Student: The target is a bacterial thiamine pyrophosphate-binding protein.

Target sequence: MMNRDDVLRTLAKHRTDELVLTTMSTAQEWPAYSQSEFDFNARGTGMGHLPDMGLGLAVACPQRKVLVLNGDGSMLMNLGVLVTIGNAAPRNLILFVFQNDMYEVTGGQPIPGKECVNFAVMAKGAGFPHVFEFDELSAFDKELPHILKLDGPVFVTVKAGPSGKPLSTKAVPVLAAARALRETLSKAHR

Starting minibinder: MSKEMKKVLKKELKYYKGIDKEIAEMIQDALDNDDDDDDDGNKYMGAMLLAMADPDFLRKIMR

Here is the predicted structure of the unmutated complex.
Amino acid sequence: MMNRDDVLRTLAKHRTDELVLTTMSTAQEWPAYSQSEFDFNARGTGMGHLPDMGLGLAVACPQRKVLVLNGDGSMLMNLGVLVTIGNAAPRNLILFVFQNDMYEVTGGQPIPGKECVNFAVMAKGAGFPHVFEFDELSAFDKELPHILKLDGPVFVTVKAGPSGKPLSTKAVPVLAAARALRETLSKAHR
Amino acid sequence: MSKEMKKVLKKELKYYKGIDKEIAEMIQDALDNDDDDDDDGNKYMGAMLLAMADPDFLRKIMR
Repeated sequence: MMNRDDVLRTLAKHRTDELVLTTMSTAQEWPAYSQSEFDFNARGTGMGHLPDMGLGLAVACPQRKVLVLNGDGSMLMNLGVLVTIGNAAPRNLILFVFQNDMYEVTGGQPIPGKECVNFAVMAKGAGFPHVFEFDELSAFDKELPHILKLDGPVFVTVKAGPSGKPLSTKAVPVLAAARALRETLSKAHR
Repeated sequence: MSKEMKKVLKKELKYYKGIDKEIAEMIQDALDNDDDDDDDGNKYMGAMLLAMADPDFLRKIMR
């Protein structure tokens, strides 16, 4: 299982002009690796709605790729969005899910992990034409340039545990993140 | 925003006011700024909200 900081650093290395949407833990981690005005780092997007918001941006902004950096808990809260995205078939949307398979036994009983869930199989079943899973950093680094050029929707599971590093910044309220992105896109796309 | 989009968002505002203050504020902001002289800036926020609130309607306008 990869280290989450290494994965985010690798994403930042290959990122150019894409919109990057984060929420919850990814919004607290991503700003350490990116200072782009095309980032959306929101404290909360209610009930697992970051992929919905990414779909909306993909529709409204077809000239840019939209990368959604979703947590596995957030994905589980709204699995139905996979069908929504699959049916909409946005060419410019890539949905990443950071899956933490780390599983600790507490008091001799396993804490339910997320390793019994296969998000990529669910996305393929929902109509995603391209699905990927990575648990090794060099493979992820090698494939990412190709993934970024595919016609979407693309689904990518990234098996990565927490780095243990301090969080680099606080996420902002969703309204503030949305206002900033609206202003940036209006200016960039005139 | 279209009048149809505004109707959806006004209904969703009523729902979210009791559920999620931040989403409700985002919806209210989109409704309040529709008459501003922004060229197309509000379309990004409207699309994000519409995809969350009524994805079936979003599909119709994509086709």

None of these binders has been made or tested, so all structures and effects on binding are predictions.

What happens with K to D at position 43, A to Q at 47 and M to S at 48 of the binder?

Tutor: Predicted affinity falls sharply. In the binder's third helix, M48 rests against target M53 and L57, A47 against target G56, and K43 grazes target A60. The mutant cannot be placed reliably on the target. Polar groups probably suit this nonpolar patch poorly, though no single replacement can be blamed. The start remains the working design.

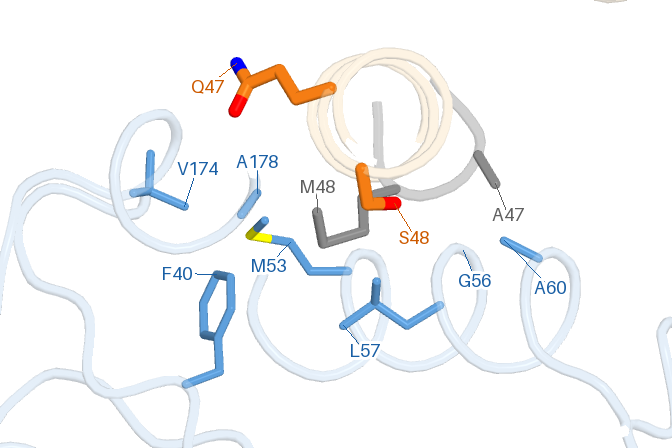
M to S at 48 and A to Q at 47 near target M53, G56 and L57, with old side chains gray, new ones orange and target residues blue. These views use one predicted model apiece and draw its polar contacts as dashes; the text follows the consensus of the predictions, so the two can differ.

Student: What about M to Q at position 26 with L to P at 58?

Tutor: That mutant comes out far behind in the prediction, with no dependable placement. Binder M26 normally meets target V174 and A178, and binder L58 meets target V59. Glutamine makes one hydrophobic contact polar, while proline may break the fourth helix.

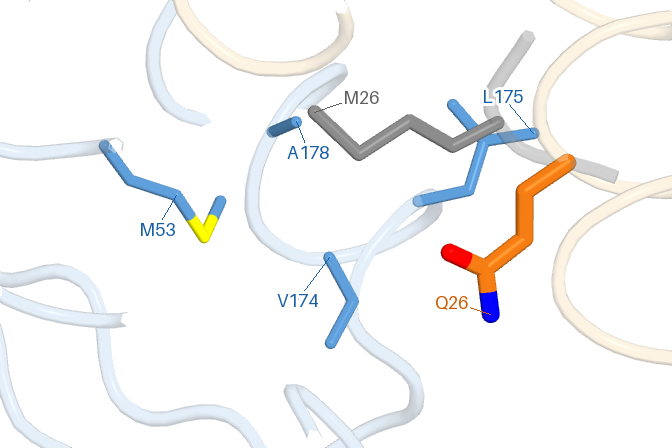
M to Q at 26, near target V174, L175 and A178.

Student: And E to P at position 22 with I to D at 23?

Tutor: The pair is expected to reduce affinity. Both second-helix residues make only glancing contacts, E22 around target G44 and V174, and I23 around target T45 and M53. The mutant's position is uncertain, but proline might distort the backbone, and aspartate would bring charge near nonpolar side chains.

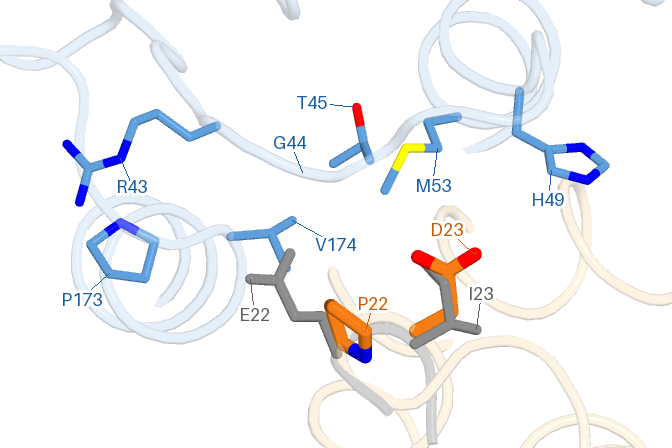
E to P at 22 and I to D at 23, near target G44, T45, M53 and V174.

Student: How about K to R at position 43 and P to R at 55?

Tutor: Predicted affinity decreases. Binder K43 only brushes target A60, whereas P55, in the fourth helix, sits against target T84. No trustworthy complex emerges. A long, charged arginine may fit badly where compact proline sits, but the two replacements aren't separated.

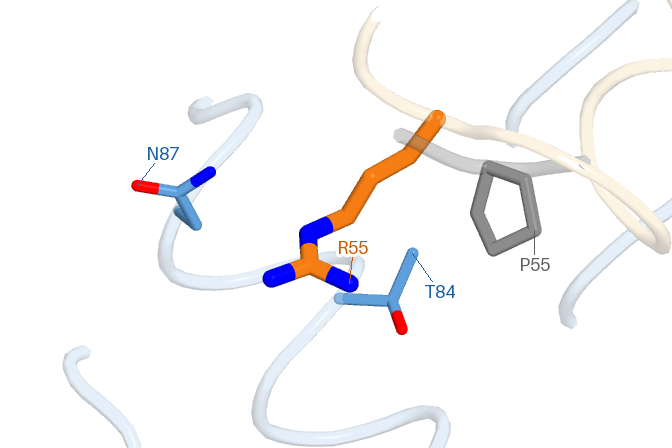
P to R at 55, near target T84 and N87.

Student: What do M to Q at position 45 and A to D at 51 do?

Tutor: They are predicted to be severely damaging. In the third helix, M45 lies against target A178 and R179, and A51 skims target D52 and G56. The new contacts can't be established. Plausibly glutamine weakens hydrophobic packing, or target D52 repels the added aspartate.

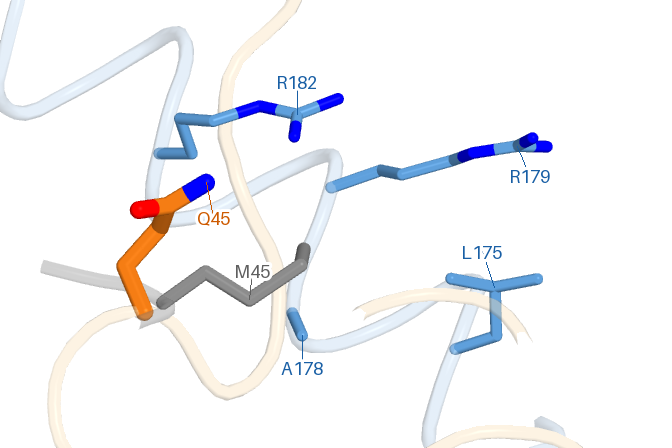
M to Q at 45, laid onto the earlier design's pose, near target A178, R179 and R182.

Student: Suppose we take Y to F at position 16 and R to Q at 63?

Tutor: Together they are predicted to be tolerated, without clear gain. Binder Y16 loses a marginal contact with target H49, and position 63 has no lasting contact either way. Binder E22 settles against target V174, to little effect. The working design is still the start.

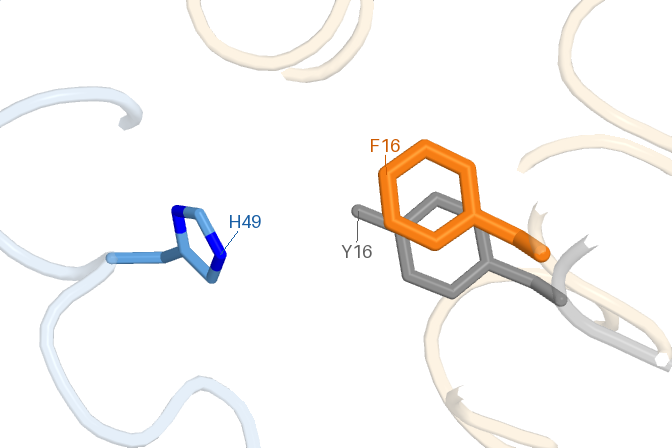
Y to F at 16, near target H49.

Student: What about Y to Q at position 44, M to V at 52 and M to N at 62?

Tutor: Predicted affinity is about unchanged, so these aren't kept. Binder Q44 loses tyrosine's contact with target L57 and hydrogen bond to target H189, retaining A60 and L185 and adding C61. Binder V52 adds target M53 to H49 and D52, while binder N62 still meets target V59. Gains and losses may cancel.

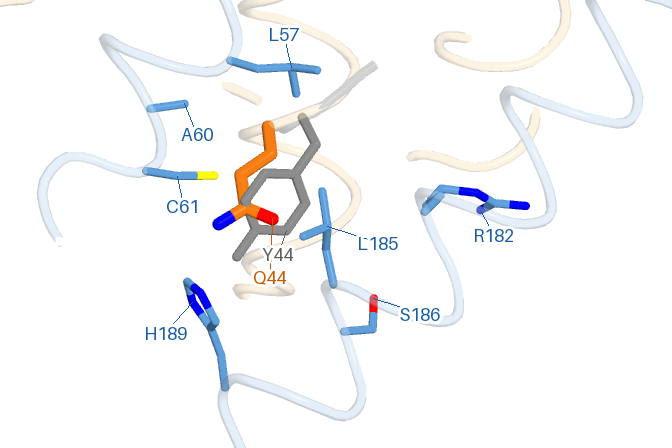
Y to Q at 44, near target L57, A60, C61, L185 and H189.

Student: And D to E at position 40 with A to G at 51?

Tutor: This mutant comes out ahead in the prediction and becomes the working design. Unlike D40, binder E40 just reaches target S186 and H189. Binder G51, like alanine, skims target D52 and G56. Elsewhere, binder E22 and D29 gain packing against target V174 and R179, respectively, while binder N42 trades its hydrogen bond to target R182 for packing. Binder M45 and A47 lose some contact. Removing a methyl group might let the third helix settle differently, but the contacts don't clearly explain the gain.

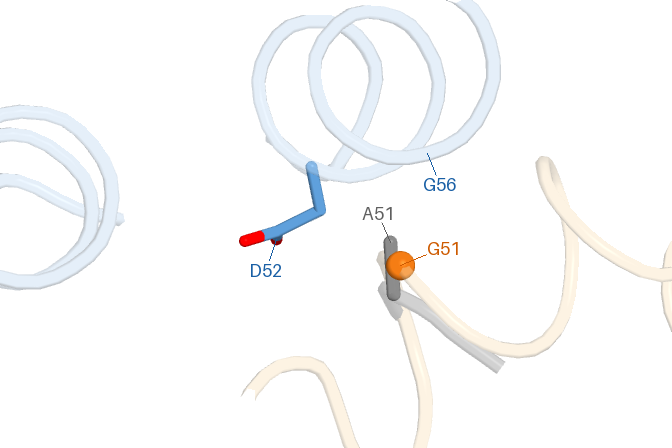
A to G at 51, near target D52 and G56.

Student: What follows from D to G at position 20 and D to A at 29?

Tutor: Predicted affinity falls steeply, and the mutant has no reliable placement. Binder D20, in a loop, has no persistent contact here, but D29 forms salt bridges with target R179 and R182 and leans on target L175. Losing that charge pairing is a likely cause, though glycine could also loosen the loop.

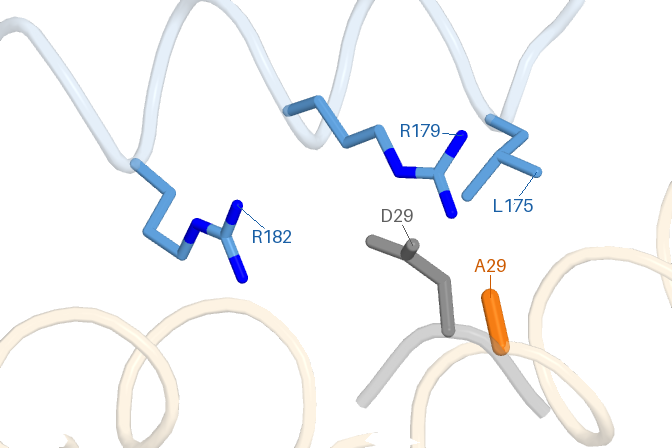
D to A at 29, near target L175, R179 and R182.

Student: How does Y to K at position 44 fare with M to V at 52?

Tutor: Predicted affinity rises greatly, and both enter the working design. Binder K44 lies along target A60, C61 and L185, giving up L57 and H189. Binder V52 keeps target H49 and M53 and adds D52. The backbone of binder G41 also gains a hydrogen bond to target S186.

Lysine's hydrocarbon stem may supply packing while its charged tip stays solvated. Valine also appears in the earlier neutral mutant with Q44 and N62, so it doesn't guarantee a gain; the credit belongs to the pair.

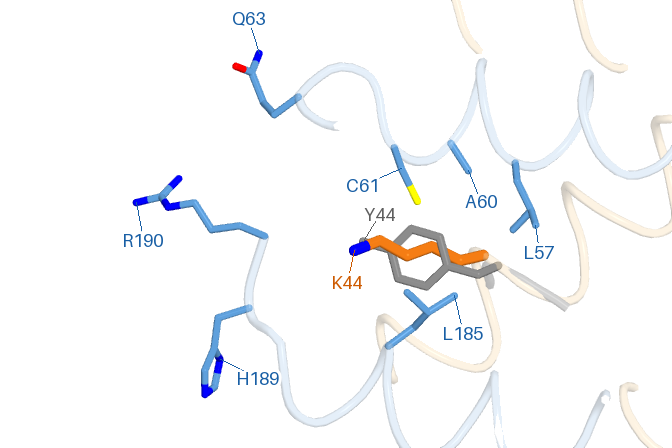
Y to K at 44, near target A60, C61, L185 and H189.

Student: What about E to D at position 22, V to T at 52 and L to I at 58?

Tutor: These are expected to reduce affinity and are dropped. The shorter binder D22 still touches target G44 and V174 but loses glutamate's hydrogen bond to the backbone of target T45. The more polar binder T52 retains target D52 but loses H49 and M53. Binder I58 still meets target V59, although neighboring fourth-helix contacts shift. Reach, polarity and shape could each matter.

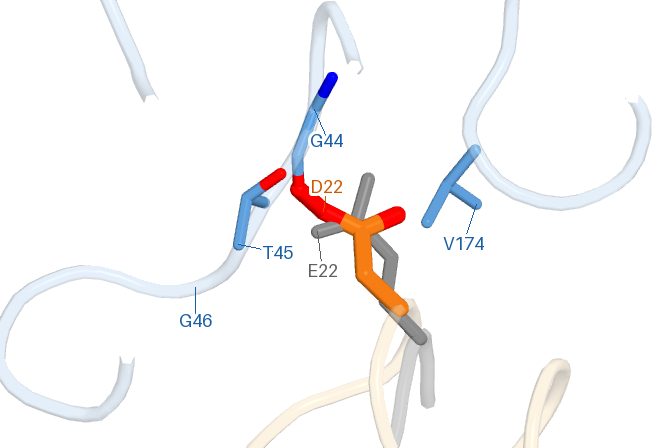
E to D at 22, near target G44, T45 and V174.

Student: And A to V at position 30 with L to M at 50?

Tutor: The mutant comes out roughly level in the prediction, and the working design stays. Neither helical position holds a target contact before or after, which may explain the indifference.

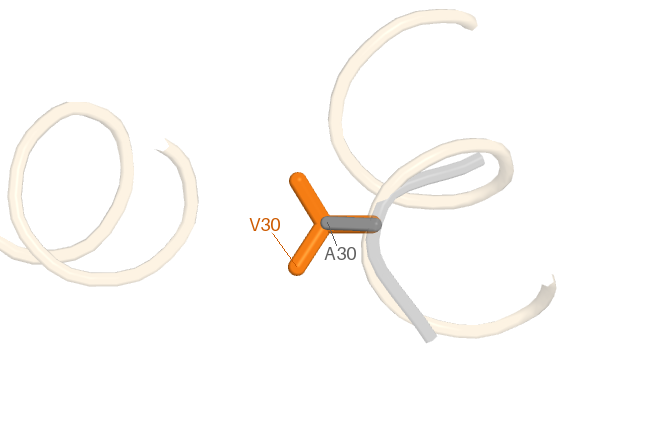
A to V at 30, with no target residue close enough to draw.

Student: What happens with K to R at position 6 and K to Q at 43?

Tutor: They are predicted to be tolerated but bring no clear advantage, so neither is kept. Old and new side chains alike make no sustained contact with the target. Position 43 apparently doesn't need its positive charge here.

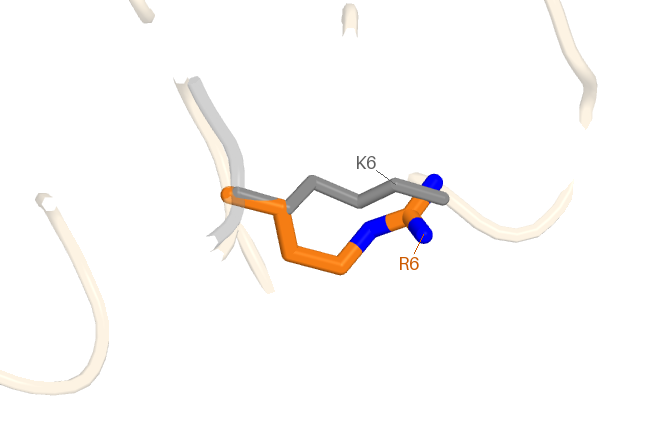
K to R at 6, with no target residue near enough to show.

Student: How about L to A at position 13, A to V at 30 and R to I at 59?

Tutor: Predicted affinity increases, and all three join the working design. Only position 59, in the fourth helix, touches the target. Arginine contacts target N87 and A88, hydrogen-bonding to the N87 backbone; isoleucine keeps just A88. A compact hydrophobic side chain may suit that alanine, but contacts alone don't explain the gain, and positions 13 and 30 could act through the binder's fold.

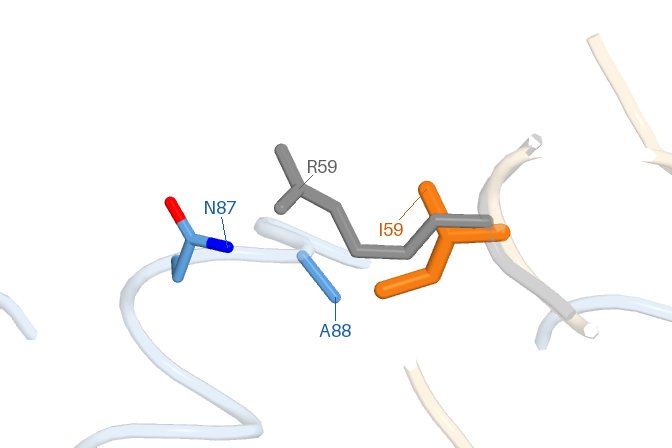
R to I at 59, near target N87 and A88.

Student: And D to F at position 20 with E to L at 22?

Tutor: That is predicted to be highly damaging, so the working design stands. In it, binder D20 now hydrogen-bonds to target T45, and binder E22 to that threonine's backbone. Neither hydrophobic replacement can make those bonds, which may be why no convincing complex emerges.

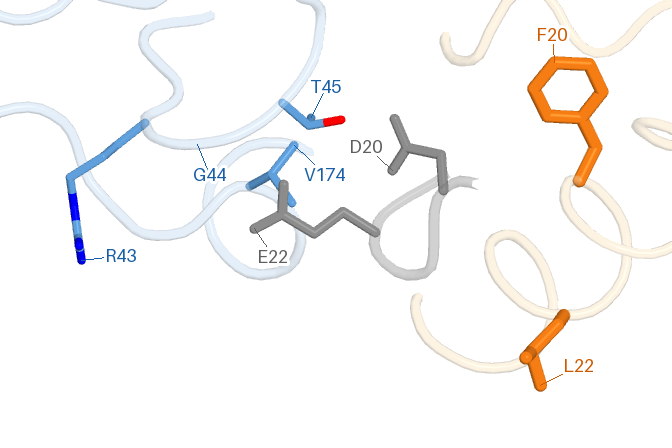
D to F at 20 and E to L at 22, laid onto the earlier design's pose, near target G44, T45 and V174.

Student: Which design is best overall?

Tutor: The one carrying V30, A13, E40, K44, G51, V52 and I59, which comes out far ahead of the start in the prediction, with a confidently modelled interface.

Its sequence: MSKEMKKVLKKEAKYYKGIDKEIAEMIQDVLDNDDDDDDEGNKKMGAMLLGVADPDFLIKIMR

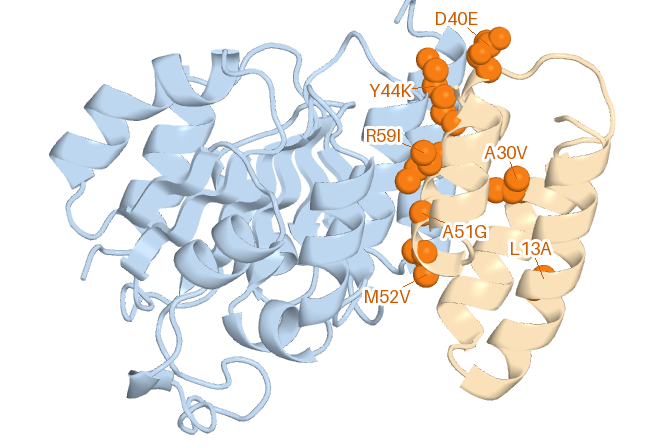
The final complex, with the target pale blue, the binder pale orange and side chains that differ from the start as orange spheres.

Student: So what does this target want from a binder?

Tutor: The predictions favor hydrophobic packing: binder M26 and M45 around target A178, M48 against target M53 and L57, and V52 against target H49 and M53. In the fourth helix, they favor P55 at target T84, L58 at target V59 and I59 at target A88.

They also favor polar anchors: binder D29 for target R179 and R182, and binder D20 and E22 for target T45. Lysine at 44, along target A60, C61 and L185, and a tiny residue at 51 belong to the favored combinations.

They disfavor removing those acidic anchors, making 26, 45 or 48 polar, putting aspartate at 23 or 51, and introducing proline at 22 or 58. Because every mutant combines replacements, each preference at a single position remains an inference.